A binder for this site on the Rho-binding antiterminator from Oscillospiraceae had to cope with mixed chemistry. Across its helices and loops, leucines and isoleucines lay among acidic and basic side chains, so any nonpolar contact had to be made with charges close by.

Target sequence: MKTYTVNQTEICIEGITRTTYGLTGETVEISDISLDREKVEALAERCSRLEVSECHLYDIVEDSYGLPL

Starting nanobody sequence: QVQLQESGGGLVQPGGSLRLSCAASGSSIRGYLMGWYRQAPGKQREQVATIPSESFAKYADSVKGRFTISRDNAKNTVYLQMNSLKPEDTAVYYCNAEPFFSFDPEDISWGQGTQVTVSS

Predicted structure:
Amino acid sequence: MKTYTVNQTEICIEGITRTTYGLTGETVEISDISLDREKVEALAERCSRLEVSECHLYDIVEDSYGLPL
Amino acid sequence: QVQLQESGGGLVQPGGSLRLSCAASGSSIRGYLMGWYRQAPGKQREQVATIPSESFAKYADSVKGRFTISRDNAKNTVYLQMNSLKPEDTAVYYCNAEPFFSFDPEDISWGQGTQVTVSS
Repeated sequence: MKTYTVNQTEICIEGITRTTYGLTGETVEISDISLDREKVEALAERCSRLEVSECHLYDIVEDSYGLPL
Repeated sequence: QVQLQESGGGLVQPGGSLRLSCAASGSSIRGYLMGWYRQAPGKQREQVATIPSESFAKYADSVKGRFTISRDNAKNTVYLQMNSLKPEDTAVYYCNAEPFFSFDPEDISWGQGTQVTVSS
């Protein structure tokens, strides 16, 4: 059973803290996918439901670069 | 928003083949789970195949080994190759786009459908 969960990372640049969101799988972590938690939650739900393998997860994330999402 | 237009349907004899195309416009399909669904008269729409990426596809048991879904992200197009067609494959076939990055049901897109009829 493949389950992906949302992770978060705090970035502090020049005293300003920002929260970014990513995905955690069984053996892989992808940080900083989006500043929008709900978008990353949707990605996690879909990848878990579809049982997307960890190598295919990188394809989906890479395909999304530059999208206005 | 992505707009979807299916083509390639028609009348074919049992055992024959058809290739459906789904041309997308308005937005790139790269951020979408793409799929083909079908609906026969008097029946519920059912999933035929889905394709989250160019290298990963899933199929309904009833079409495994006969149908192949593919997507060409550069051409913004999804295909369904249908081989060894049977009369029970007769239906309207719909292309679907579901966004990976949104729960909003208004972001799900459907095509208008293309008729496939398999009869001797």

Every structure and binding outcome described here was computed, and none was measured. Residues are numbered sequentially along each chain, without an antibody numbering scheme. Each design was made from, and compared with, the best sequence up to that point, called the parent sequence. Mutations were always in the binder.

## Design 1: position 52

With P to A at position 52, in CDR2, the predicted strength of binding stayed about the same. The proline had rested against target I60, which alanine only grazed. That contact apparently mattered little, and the parent sequence was kept.

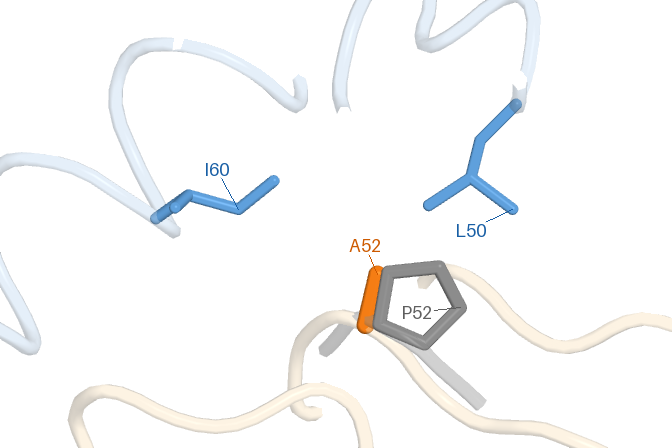
P to A at position 52 near target L50 and I60, with the old side chain gray, the new one orange and target residues blue. These views use one predicted model apiece and draw its polar contacts as dashes; a bond that most other predictions lack is treated as absent in the text.

## Design 2: positions 52 and 100

Combining P to A at position 52 with F to N at position 100 gave far worse predicted binding, and neither was kept. Binder F100, in CDR3, had packed against target L43, R46 and I60, with a backbone hydrogen bond to L43. The variant could not be placed reliably. Since the alanine alone was tolerated, the likely cause was a small polar amide in a largely nonpolar space.

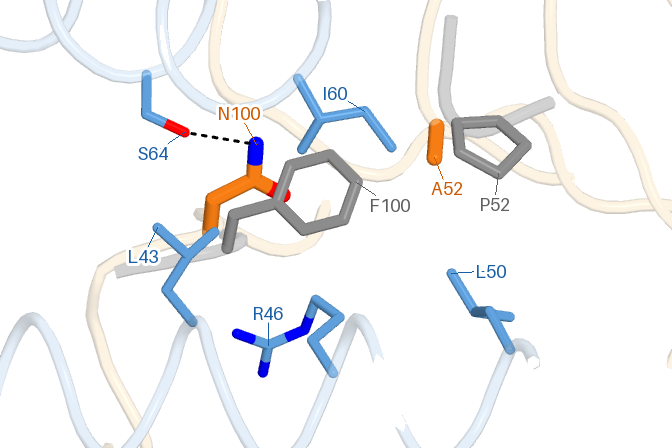
F to N at position 100 and P to A at position 52, with target L43, R46, L50 and I60.

## Design 3: positions 30 and 55

A design with R to Y at position 30 and S to Y at position 55 was predicted to fall behind the parent sequence. Binder R30 had lain against target D63, and binder S55 had hydrogen-bonded to target D59. Bulky rings may have suited these acidic neighbors poorly, but the binding geometry was uncertain and neither mutation could be singled out. Both were dropped.

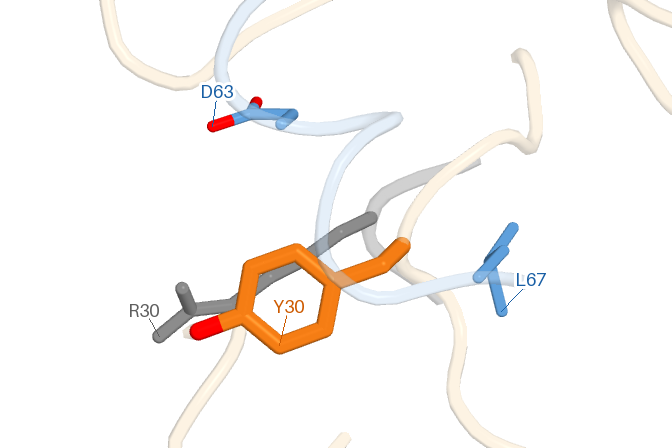
R to Y at position 30, beside target D63 and L67.

## Design 4: position 56

Placing F to Y at position 56 in the parent sequence left predicted binding about where it was. Tyrosine covered target V52 and H56 as phenylalanine had, and binder S53 gained a contact with target D59. The hydroxyl seemed to be accommodated without benefit, so phenylalanine stayed.

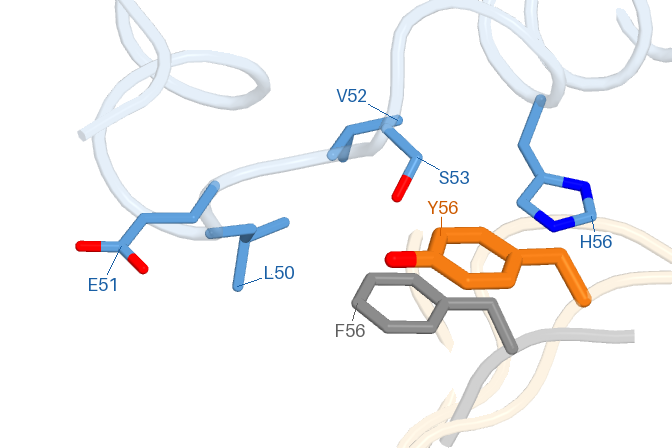
F to Y at position 56, with target L50, V52 and H56.

## Design 5: positions 30 and 103

The pairing of R to Y at position 30 with F to V at position 103 was a predicted loss and was set aside. Binder F103 had spread over target E41, A42 and E45, a stretch of helix that valine would probably cover less well. No dependable model of the complex emerged, however, and the mutation facing target D63 could equally have been responsible.

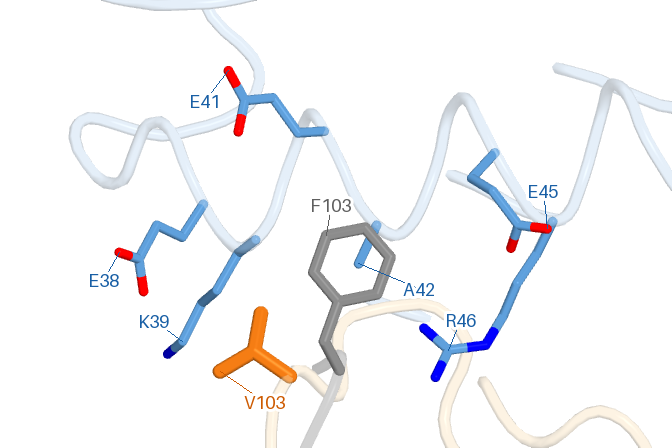
F to V at position 103, near target E41, A42 and E45.

## Design 6: positions 101 and 102

Once F to V at position 101 and S to I at position 102 were made, the modelled grip was far looser. Binder F101 had sat among target K39, L43, S64 and L69, while the backbone of binder S102 bonded to target R46. The new arrangement was unresolved. Lost ring packing was a plausible cause, as was strain from two adjacent β-branched residues. Neither mutation was retained.

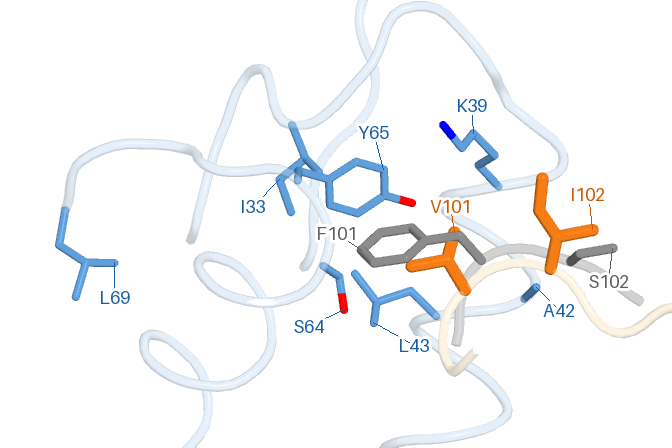
F to V at position 101 and S to I at position 102, with target K39, L43, S64 and L69.

## Design 7: position 98

For the variant with E to D at position 98, predicted binding weakened. Glutamate had packed against target R46 and formed salt bridges with both R46 and R49. Aspartate, one methylene shorter, kept only the bridge to R46, which suggested that reach mattered as well as charge. A new salt bridge from binder R30 to target D63 did not compensate, and glutamate stayed.

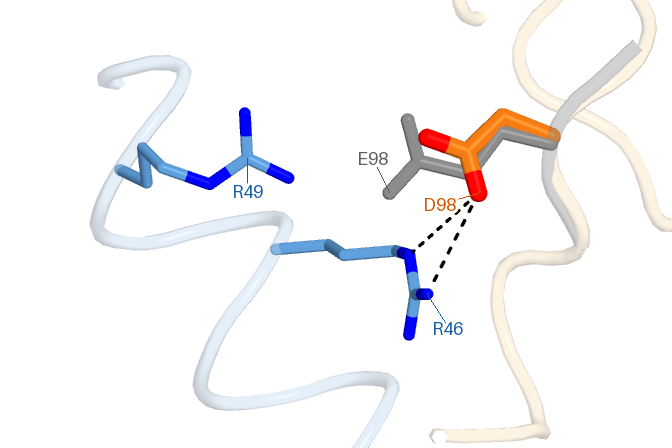
E to D at position 98, facing target R46 and R49.

## Design 8: positions 56 and 101

With F to L at position 56 and F to A at position 101, the design was predicted to bind worse. It gave up two rings, one against target V52 and H56 and the other in the pocket around target L43. Reduced packing was a reasonable explanation, but no trustworthy placement was found and the two effects could not be separated. The parent sequence stood.

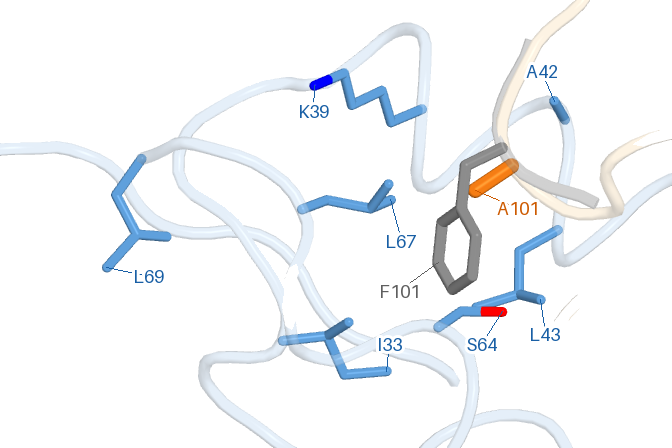
F to A at position 101, with target K39, L43, S64 and L69.

## Design 9: positions 52 and 100

The design carrying P to M at position 52 and F to S at position 100 came out behind in the predictions and was not pursued. Binder M52 touched target L50 as well as I60. Binder S100 kept the backbone bond to target L43 and added one to R46, but lost the ring's packing against L43, R46 and I60. Binder R30 and G31 also gained hydrogen bonds around target E62 and D63. These additions probably could not replace the nonpolar bulk at position 100, although the methionine was never examined alone.

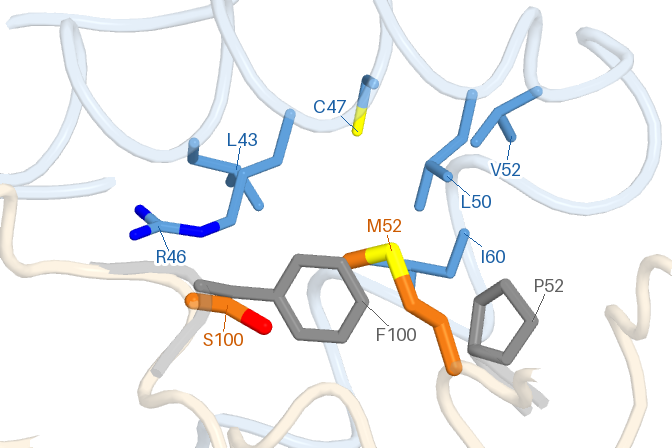
F to S at position 100 and P to M at position 52, with target L43, R46, L50 and I60.

## Design 10: positions 28 and 101

Together, S to T at position 28 and F to R at position 101 shifted predicted binding unfavorably, and both were discarded. Binder S28 had only brushed target L67. Suspicion therefore fell more on the arginine, which would bring a positive charge to target L43 and L69, close to K39. Without a settled model of the complex, this remained an inference.

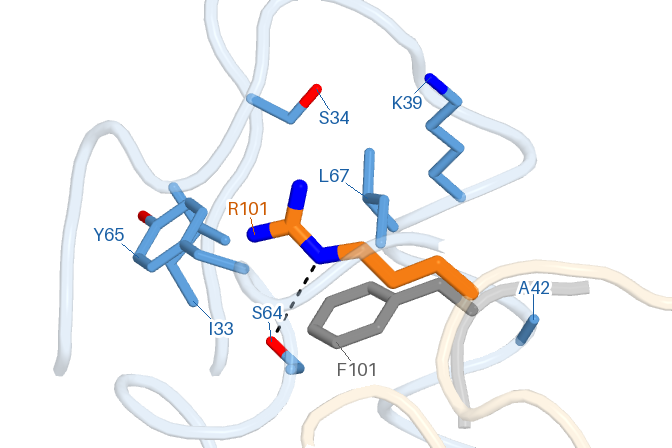
R in place of F at position 101, near target I33, K39 and S64.

## Design 11: position 31

The mutation G to L at position 31, in CDR1, was a predicted gain. Glycine had scarcely reached target L67, whereas leucine packed against both S64 and L67. Covering this part of the target's tail apparently outweighed the loss of a backbone hydrogen bond from binder P99 to target R46. This design became the parent sequence.

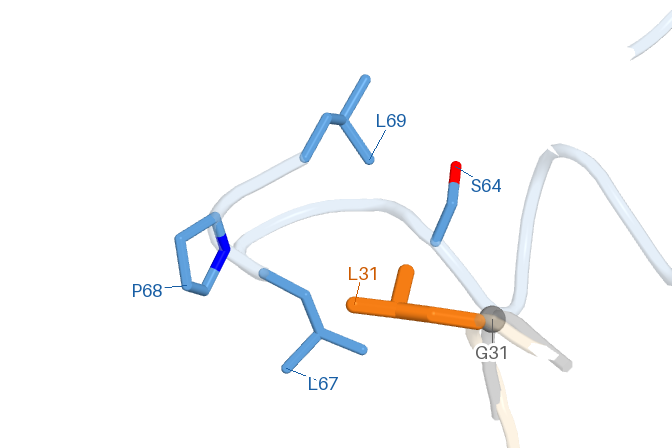
G to L at position 31, with target S64, L67, P68 and L69.

## Design 12: position 99

After P to E at position 99, the binder was expected to hold the target far more loosely. Proline had made only glancing contact with target R46, and the glutamate's backbone formed a hydrogen bond to it. The contacts thus did not explain the outcome. Proline was retained.

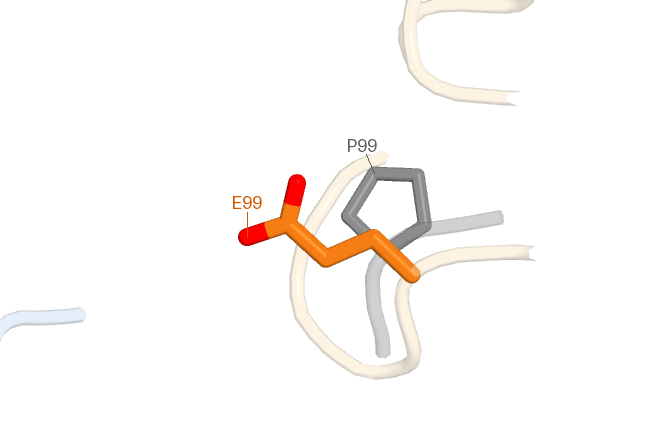
P to E at position 99, with no target residue close enough to be drawn.

## Design 13: positions 31 and 56

For L to I at position 31 combined with F to T at position 56, predicted binding fell sharply. Isoleucine branches closer to the backbone and may not have reproduced the leucine's fit against target S64 and L67. Threonine offered no ring for target V52 and H56. The modelling gave no reliable geometry to distinguish these explanations, and neither mutation was carried forward.

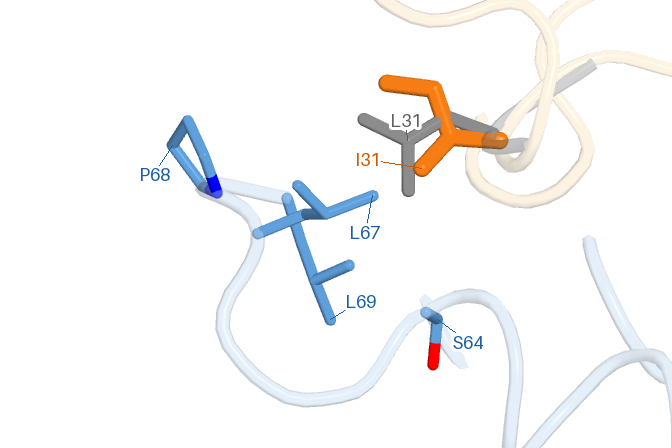
L to I at position 31, laid onto the earlier design's pose, with target S64, L67 and L69.

## Design 14: position 56

With F to D at position 56, predicted binding was worse. Aspartate still touched target H56 but lost V52, and binder K58 no longer bonded to the backbone of target L50. The backbone bond from binder P99 to target R46 returned. A short, charged side chain seemed a poor cover for the valine, and the parent sequence was unchanged.

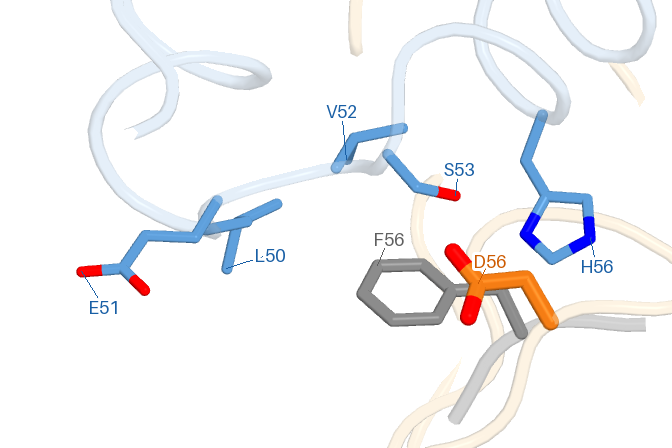
F to D at position 56, near target L50, V52 and H56.

## Design 15: position 101

On its own, F to M at position 101 came out far behind the parent sequence in predicted binding and was rejected. The phenylalanine's contacts with target K39, L43, S64 and L69 gave way to an uncertain placement. Because methionine is also nonpolar, the pocket appeared to need the breadth or rigidity of a ring.

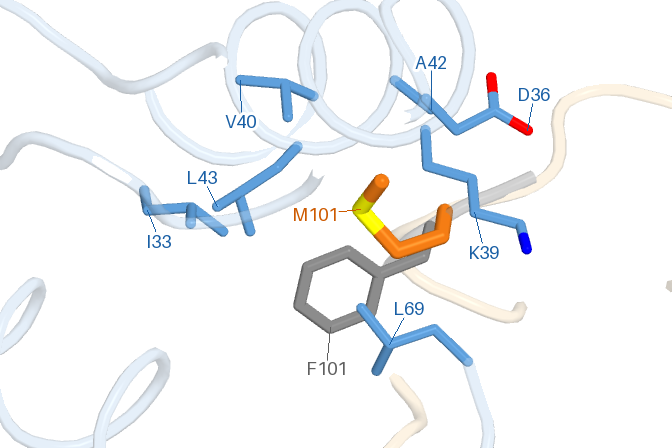
F to M at position 101, laid onto the earlier design's pose, with target I33, K39, L43 and L69.

## Design 16: positions 28 and 100

Introducing S to D at position 28 and F to M at position 100 shifted predicted binding favorably. Binder D28 made fuller contact with target L67 than serine had. Binder M100 preserved the packing against target L43, R46 and I60 and the backbone bond to L43, suggesting that nonpolar bulk was enough here. Binder P99 regained its bond to target R46, while binder N73 lost one to target D63. Neither mutation could be credited alone, and both entered the parent sequence.

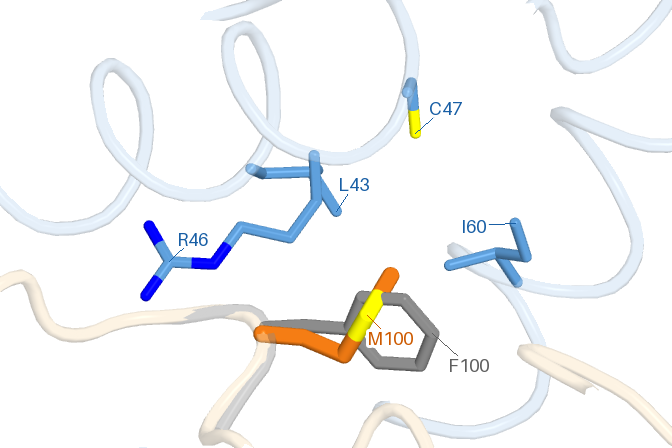
F to M at position 100, among target L43, R46, C47 and I60.

## Design 17: positions 99 and 101

The combination of P to D at position 99 and F to W at position 101 was a predicted improvement, and both were kept. Tryptophan retained the contacts with target K39, L43, S64 and L69 and extended to I33. Binder D99 kept the backbone bond to target R46, binder M100 added another, and an unfavorable approach between binder E98 and target E45 disappeared. Fuller occupation of the pocket was a plausible reason, but the mutations were not separated. The contacts did not reveal why aspartate was acceptable at position 99 when glutamate, in an earlier parent sequence, had not been.

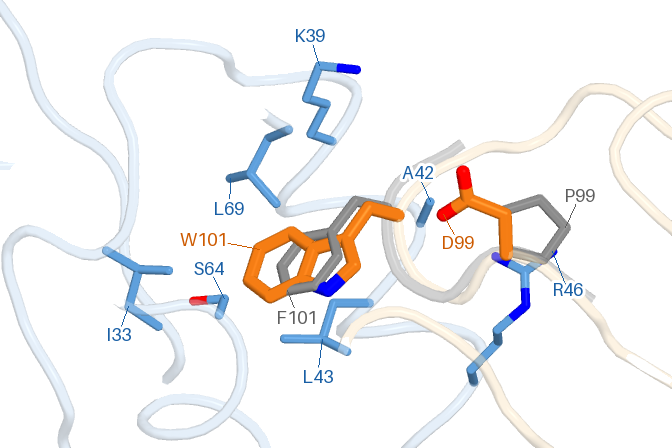
F to W at position 101 and P to D at position 99, with target I33, K39, L43, R46 and L69.

## What the predictions favored

Design 17 was the best overall, with a confidently modelled interface and far better predicted binding than the start. It carried D28, L31, D99, M100 and W101.

Final sequence: QVQLQESGGGLVQPGGSLRLSCAASGSDIRLYLMGWYRQAPGKQREQVATIPSESFAKYADSVKGRFTISRDNAKNTVYLQMNSLKPEDTAVYYCNAEDMWSFDPEDISWGQGTQVTVSS

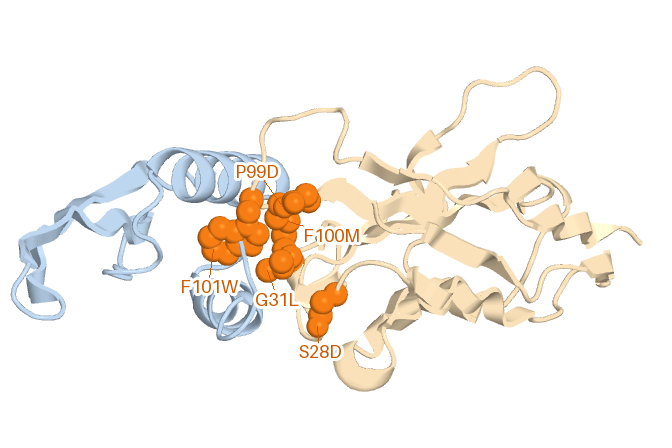
The final complex, with the target pale blue, the binder pale orange and side chains that differ from the start as orange spheres.

The predictions favored an interface centered on CDR3. Binder position 101 called for a large aromatic in the pocket formed by target I33, K39, L43, S64 and L69. Position 100 suited a bulky nonpolar residue, methionine or phenylalanine, against target L43 and I60. Glutamate at position 98 reached both target R46 and R49, and the loop's backbone supplied further hydrogen bonds to R46.

Around this center, the models favored leucine at binder position 31 against the target's tail and an aromatic at position 56 over target V52 and H56. Binder R30, S55 and F103 stayed in the best design, though none was varied alone, and position 52 tolerated alanine.

The choices to avoid, on these predictions, were nonaromatic residues at positions 56 and 101, small polar residues at 100, aspartate at 98 and glutamate at 99, with the caution that several were seen only in paired mutations. Added hydrogen bonds did not rescue designs that gave up nonpolar packing.